# Side-chain swaps in a minibinder against the ribonuclease P protein component

Target sequence: MRQPESSRTARSKRAFSNSYFTLYAGFPSTKKQELKLAFGARTGTAVVRNKAKRLAREAFRLNRHQLPVGIEIVIAAKKGIGALSRRKLRGQILDLFEYACKLSPPSFSEAVRPGDTSERC

Starting minibinder: NYEKELVKKLKKELKKIIKELRKLAKKLKKELKKLVGEGNAEIIEKYAMDDADIAGIVISIVSFLLYTGIVNAKMKDELMNYVVEQMNEPQ

Structure prediction before any mutation:
Amino acid sequence: MRQPESSRTARSKRAFSNSYFTLYAGFPSTKKQELKLAFGARTGTAVVRNKAKRLAREAFRLNRHQLPVGIEIVIAAKKGIGALSRRKLRGQILDLFEYACKLSPPSFSEAVRPGDTSERC
Amino acid sequence: NYEKELVKKLKKELKKIIKELRKLAKKLKKELKKLVGEGNAEIIEKYAMDDADIAGIVISIVSFLLYTGIVNAKMKDELMNYVVEQMNEPQ
């Protein structure tokens, strides 16, 4: 008996953590790459959190052509980021995208491929 | 319509779940402190549940709703945006 669809959903979510962030990746059966940022108020002032969001959005844009098709990325802050230098904050964020870019394209059992519909070509 | 009402109900339940998970995280951190002593800050920090862990749990719930067909892709995206918004709120 093949494993049920619930196994596919569980295996489509991949995670990578460094000291300050966790990246969650999923493939929700669309062609569109997505980035969502969950930086809770306890992790820094609005100024610091907005700087981190800008850096994450920039990293996302610069890596779009290397990211798997249809990837949904959620980045969440684990703890306070206010003490980080600009360079360390950027490095922490870029490490997340280094991981995400190395993810394999999903198989048919994990996600719907963009080429499954001719209208999208 | 049905989809709007379902999304509204699901948003309410997800907000409740996030709130309860945050309460649980605080309780578990207190119990961890009792077990290892408050002077073991490094161990407490390493093993305590953080907001990234809570986000992961709630993301998995929303993914499950999509997988089972309870919500479609548009509804899932609305719920994911809502979860991220709630996680960004002050505690």
């Amino acid at each position: 008996m093949r494993q049920p669809e619930s196994s596919r959903t569980a295996r489509s979510k991949r995670a990578f953590s460094n000291s300050y962030f966790t990246l969650y990746a999923g493939f929700p059966s669309t062609k569109k790459q997505e980035l969502k940022l969950a930086f809770g108020a306890r992790t820094g002032t609005a100024v610091v959190r907005n700087k981190a969001k800008r850096l994450a959005r920039e990293a996302f844009r610069l890596n779009r052509h290397q990211l798997p098709v249809g990837i949904e990325i959620v980045i969440a802050a684990k703890k306070g980021i206010g003490a980080l230098s600009r360079r360390k904050l950027r490095g922490q964020i870029l490490d997340l995208f280094e991981y995400a870019c190395k993810l394999s394209p999903p198989s048919f059992s994990e996600a719907v491929r963009p080429g499954d519909t001719s209208e999208r070509c | 319509n049905y989809e709007k009402e379902l999304v509204k109900k699901l948003k309410k339940e997800l907000k409740k779940i996030i709130k309860e998970l945050r309460k649980l995280a605080k309780k578990l951190k207190k119990e961890l402190k009792k077990l290892v002593g408050e002077g073991n800050a490094e161990i407490i920090e390493k093993y305590a549940m953080d907001d990234a862990d809570i986000a992961g749990i709630v993301i998995s719930i929303v993914s499950f709703l999509l997988y089972t067909g309870i919500v479609n892709a548009k509804m899932k995206d609305e719920l994911m945006n809502y979860v991220v918004e709630q996680m960004n709120e002050p505690q």

Every structure and binding effect described here is computed rather than measured.

## Glutamine 91 to threonine

The binder's last residue, Gln91, has no steady hold on the target. With threonine there, the candidate ranks about the same as the starting design, which remains the baseline. Thr91 only grazes target Arg42, probably too lightly to matter.

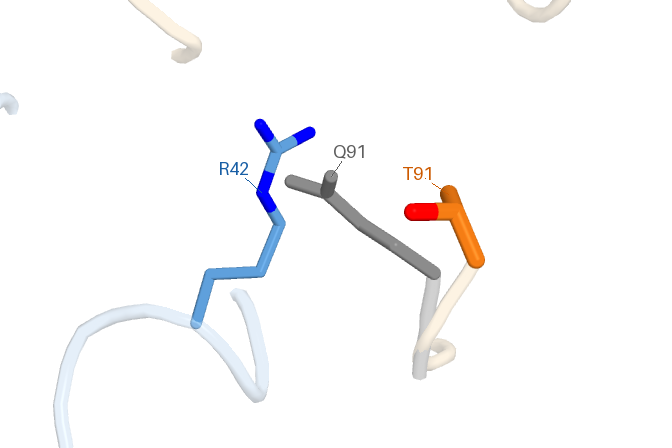
Glutamine 91 to threonine near target Arg42, with the old side chain gray, the new one orange and target residues blue. Each close-up shows one of several predicted models, with close polar atoms joined by dashes; the discussion ignores those that don't recur across predictions.

## Asparagine 88 to leucine

Asn88, in binder helix 4, hydrogen-bonds to the backbone of target Leu37 and Phe39 and rests against Ala38. Leucine ranks far worse, and no reliable complex is predicted. It is similar in size but lacks the amide, so the lost hydrogen bonds are the likely cause.

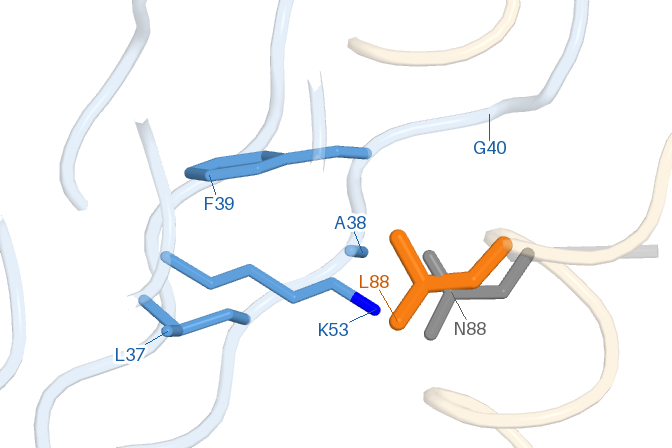
Asparagine 88 to leucine, overlaid on the baseline pose beside target Leu37, Ala38 and Phe39.

## Phenylalanine 64 to leucine, asparagine 81 to glutamine, glutamate 89 to valine

Binder Phe64 has no consistent target contact, while Asn81 and Glu89 just brush target Lys36 and Ala41, respectively. The candidate ranks far worse and cannot be placed confidently. Such light contacts don't explain the drop, and no single swap can be blamed.

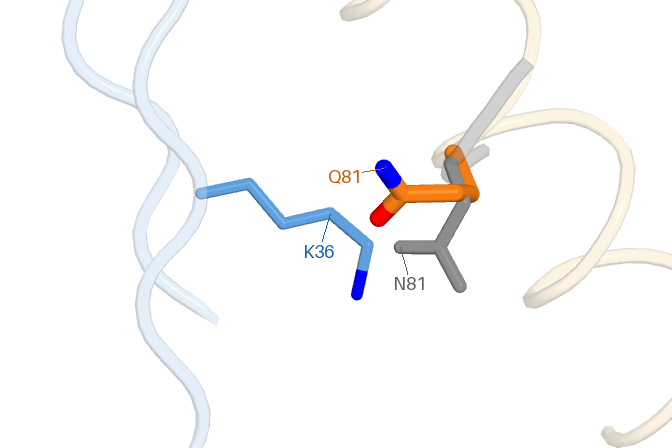
Asparagine 81 to glutamine beside target Lys36.

## Tyrosine 67 to lysine, aspartate 77 to lysine, asparagine 88 to isoleucine

Binder Tyr67 lies against target Glu5, and Asn88 holds the target backbone. Binder Asp77 forms a salt bridge with target Lys36, near the acidic Glu34 and Glu72. Together these swaps rank far worse, leaving the pose uncertain. Losing the Asn88 amide may be enough, though the lysines could contribute.

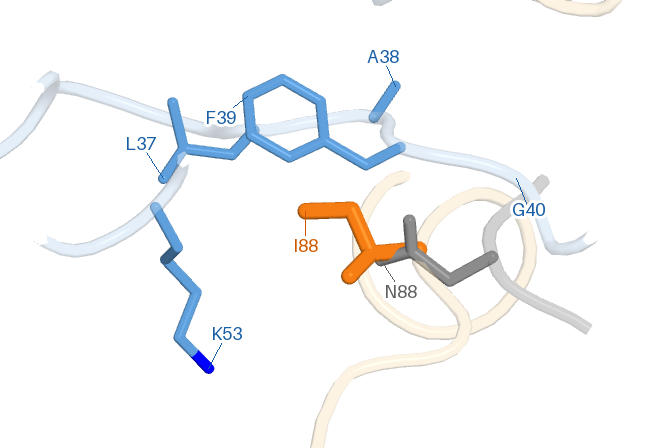
Asparagine 88 to isoleucine near target Leu37, Ala38 and Phe39.

## Aspartate 50 to arginine

From a binder loop, Asp50 leans on target Lys78 and pairs with its charge. Arginine ranks far worse, with no dependable docking geometry. A long, positive side chain probably suits this lysine poorly.

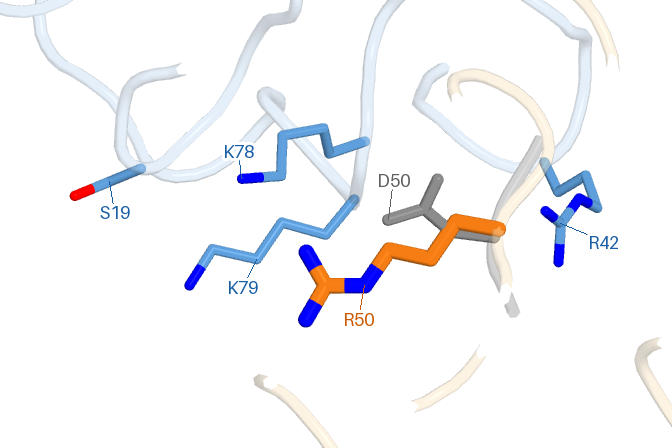
Aspartate 50 to arginine near target Arg42, Lys78 and Lys79.

## Aspartate 50 to threonine, alanine 55 to arginine, glutamate 89 to arginine

Binder Asp50 pairs with target Lys78, while Ala55 in helix 3 and Glu89 in the tail skim target Ala76 and Ala41. This combination ranks far worse, and its placement is unresolved. Removing two acids and adding two arginines plausibly works against a basic site, and bulk at position 55 may crowd it.

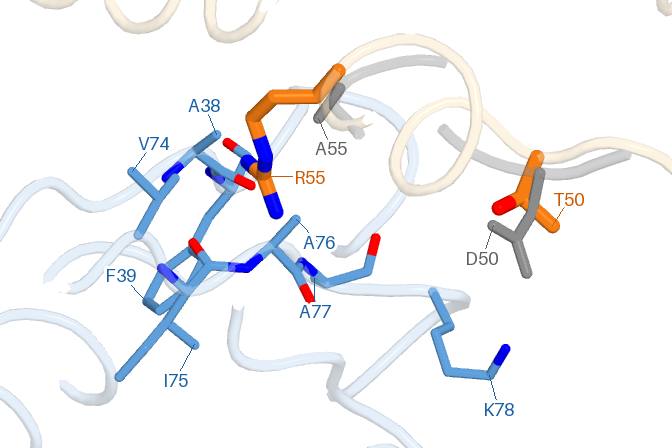
Alanine 55 to arginine and aspartate 50 to threonine, overlaid on the baseline pose near target Ala76 and Lys78.

## Serine 60 to glycine

Ser60, in binder helix 3, hydrogen-bonds to target Lys13. Glycine leaves the ranking essentially unchanged. That bond disappears, as does the contact between binder Leu66 and target Pro28, suggesting that neither is essential.

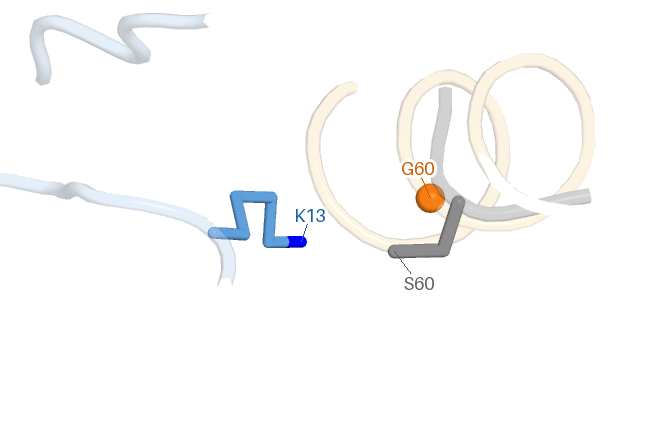
Serine 60 to glycine beside target Lys13.

## Aspartate 53 to serine, isoleucine 59 to leucine, aspartate 77 to asparagine

Binder Asp53 grazes target Tyr24, Ile59 sits against target Tyr24 and Val74, and Asp77 pairs with target Lys36. The result ranks far worse.

Ser53 still grazes Tyr24, but Leu59 keeps only Val74, and Asn77 holds Lys36 by a hydrogen bond. Binder Asp50 also loses its salt bridge, and Leu66 its packing. Several weakened contacts may add up here.

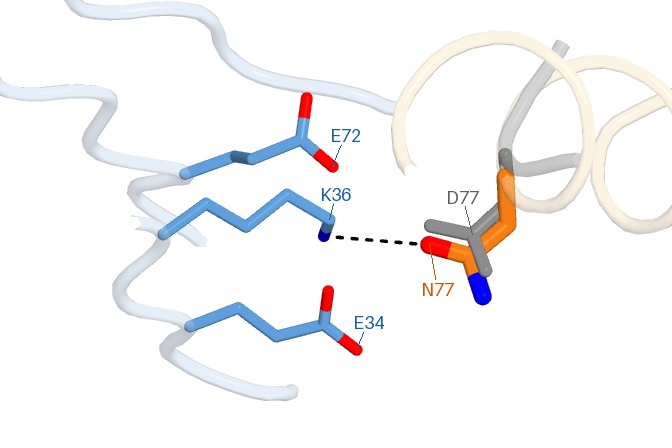
Aspartate 77 to asparagine among target Glu34, Lys36 and Glu72.

## Aspartate 50 to asparagine, asparagine 81 to aspartate, valine 84 to isoleucine

Binder Asp50 bridges to target Lys78. In helix 4, Asn81 scarcely reaches target Lys36, while Val84 contacts both Lys36 and Ala38. This candidate ranks better, and all three swaps enter the baseline.

The pose shifts. Asp81 takes over the Lys36 salt bridge from binder Asp77, and Ile84 rests against the same lysine. Asn50 stays against Lys78 without a charge pair, so that salt bridge is dispensable in this setting. A better fit around Lys36 may explain the gain, but no swap is tested alone.

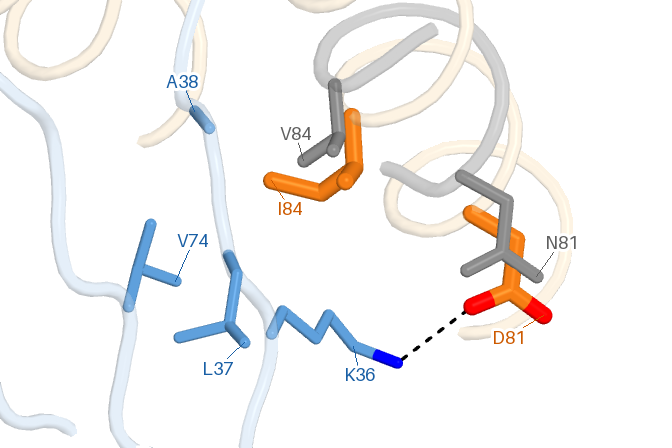
Valine 84 to isoleucine and asparagine 81 to aspartate near target Lys36 and Ala38.

## Lysine 76 to tyrosine

Lys76, in binder helix 4, touches target Pro28 and forms a salt bridge with Glu72. Tyrosine ranks better and is carried forward. It lies against both target residues and hydrogen-bonds to Glu72. The ring likely offers more packing surface, while its hydroxyl preserves a polar link.

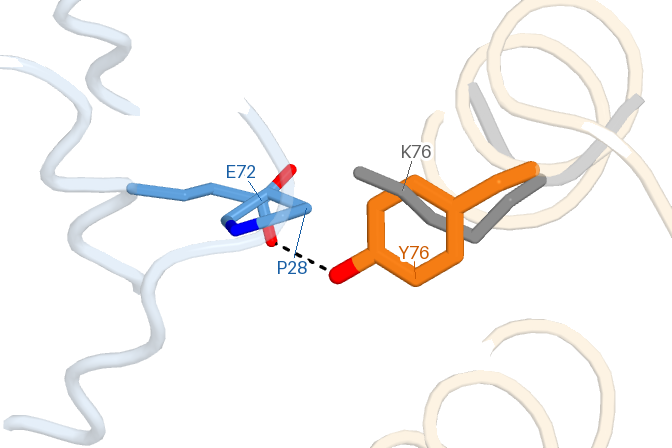
Lysine 76 to tyrosine beside target Pro28 and Glu72.

## Aspartate 77 to glutamate

In this baseline, binder Asp77 pairs with target Lys32 and sits near the like-charged Glu72. Lengthening it makes little difference to the ranking, so aspartate stays. Glu77 pairs with target Lys36 instead and lies near both Glu34 and Glu72, apparently an even trade.

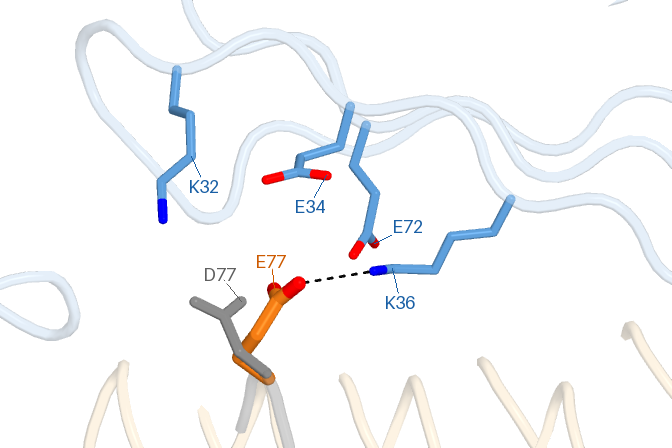
Aspartate 77 to glutamate among target Lys32, Glu34, Lys36 and Glu72.

## Alanine 52 to arginine, isoleucine 59 to leucine, aspartate 77 to isoleucine

Binder Ala52 nestles against target Ala76 and Lys78, with its backbone hydrogen-bonded to Tyr24. Binder Ile59 contacts target Val74, and Asp77 pairs with target Lys32. The trio ranks far worse, yielding no trustworthy pose. Arginine may be too large and positive for the alanine's spot, although the other swaps could also hurt.

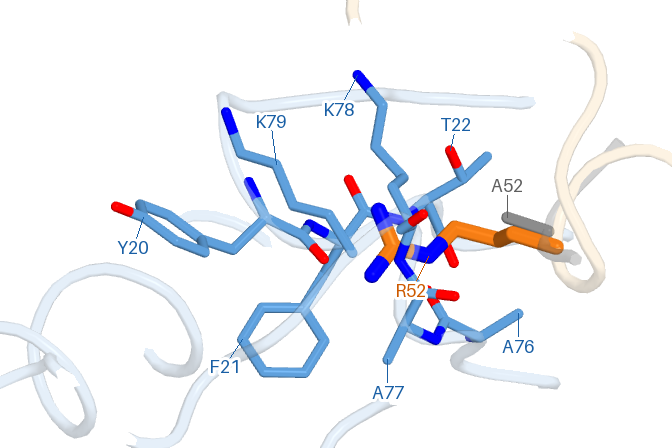
Alanine 52 to arginine, overlaid on the baseline pose near target Thr22, Ala76 and Lys78.

## Valine 58 to glycine, aspartate 77 to glutamate, glutamate 89 to lysine

Of these binder residues, only Asp77 has a steady partner, target Lys32. The candidate ranks about level with the baseline and is not kept. Glu77 again switches to target Lys36, Gly58 makes no lasting contact, and Lys89 brushes target Ala41. Binder Ile84 gains target Ala38 while binder Met80 loses Lys36, changes that may cancel out.

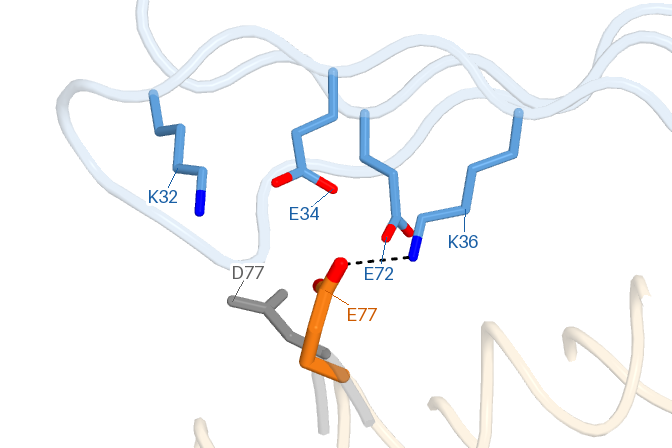
Aspartate 77 to glutamate with target Lys32, Glu34, Lys36 and Glu72.

## Glutamate 45 to tyrosine, aspartate 81 to glutamate, isoleucine 84 to glutamine

Glu45, in binder helix 2, lies along target Lys79 and forms a salt bridge with it, while Asp81 and Ile84 engage target Lys36. Swapping all three ranks far worse, and the prediction settles on no convincing arrangement. Disturbing two lysine contacts at once is a plausible cause.

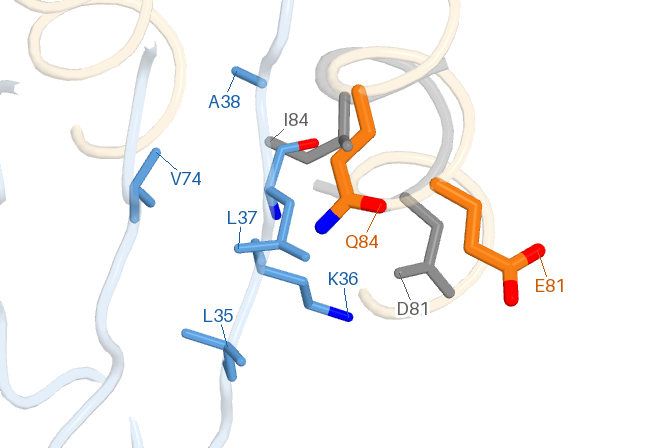
Isoleucine 84 to glutamine and aspartate 81 to glutamate near target Lys36 and Ala38.

## Tyrosine 67 to glutamate

Tyr67, in binder helix 3, now rests against target Thr9 and Val112. The ranking hardly moves with glutamate, and tyrosine stays. Glu67 only skims target Ser12, and binder Glu45 loses its packing against target Lys79. The ring's contacts appear optional.

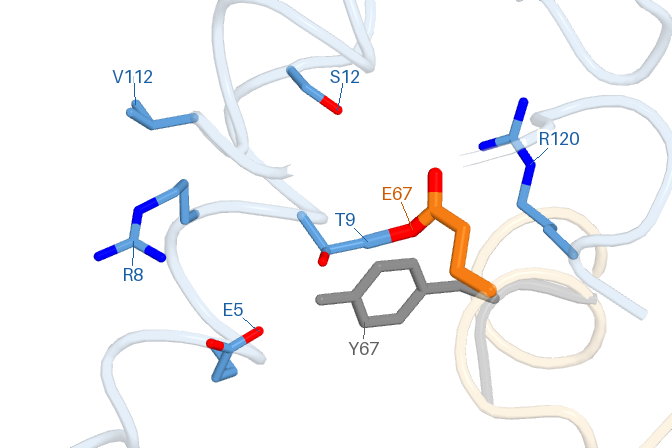
Tyrosine 67 to glutamate near target Thr9, Ser12 and Val112.

## Glutamate 45 to tryptophan, glycine 69 to serine, asparagine 88 to arginine

Binder Glu45 pairs with target Lys79, loop residue Gly69 grazes target Pro114, and Asn88 bonds to the backbone of target Leu37 and Phe39. This candidate ranks far worse.

Trp45 and Ser69 find no steady partners, and binder Asn50 and Ala52 come away from target Lys78. Arg88 keeps only the Leu37 bond and brings positive charge near target Lys53. That fits a need for asparagine here, without isolating it.

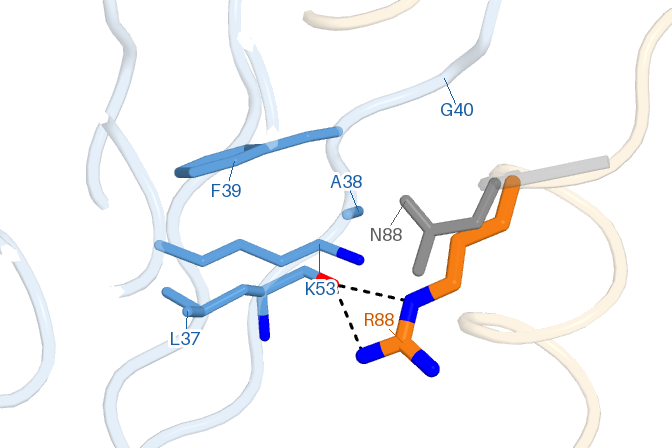
Asparagine 88 to arginine near target Leu37, Phe39 and Lys53.

## The final design and what this target wants

The best design ranks better than the start and carries aspartate 50 to asparagine, lysine 76 to tyrosine, asparagine 81 to aspartate and valine 84 to isoleucine.

Final sequence: NYEKELVKKLKKELKKIIKELRKLAKKLKKELKKLVGEGNAEIIEKYAMNDADIAGIVISIVSFLLYTGIVNAKMYDELMDYVIEQMNEPQ

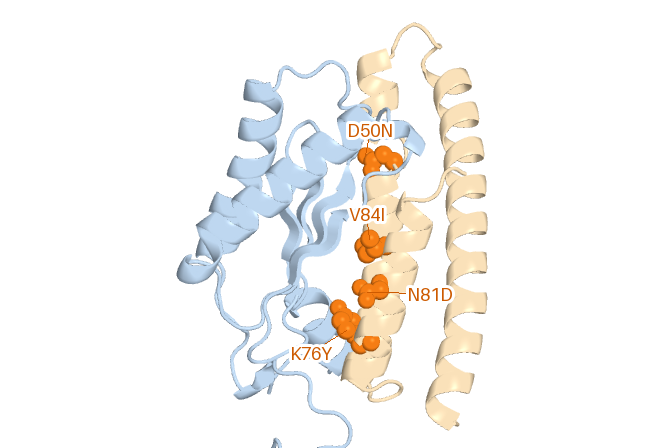
The final complex, with the target pale blue, the binder pale orange and side chains that differ from the start as orange spheres.

On binder helix 4, the predictions favor an amide at 88 for the target backbone and tyrosine at 76 for target Pro28 and Glu72, each supported by a single swap. They also favor aspartate at 81 and hydrophobic isoleucine at 84 around target Lys36, though that evidence comes as a package with Asn50.

Elsewhere on the binder, grouped swaps tentatively support small residues at 52 and 55, isoleucine at 59 against target Val74, and an acid at 45 facing target Lys79. Position 77 accepts either acid, and 60, 67 and 91 tolerate the swaps tried. For predicted binding, the clearest things to avoid are replacing Asn88 and putting a bulky positive side chain beside target Lys78.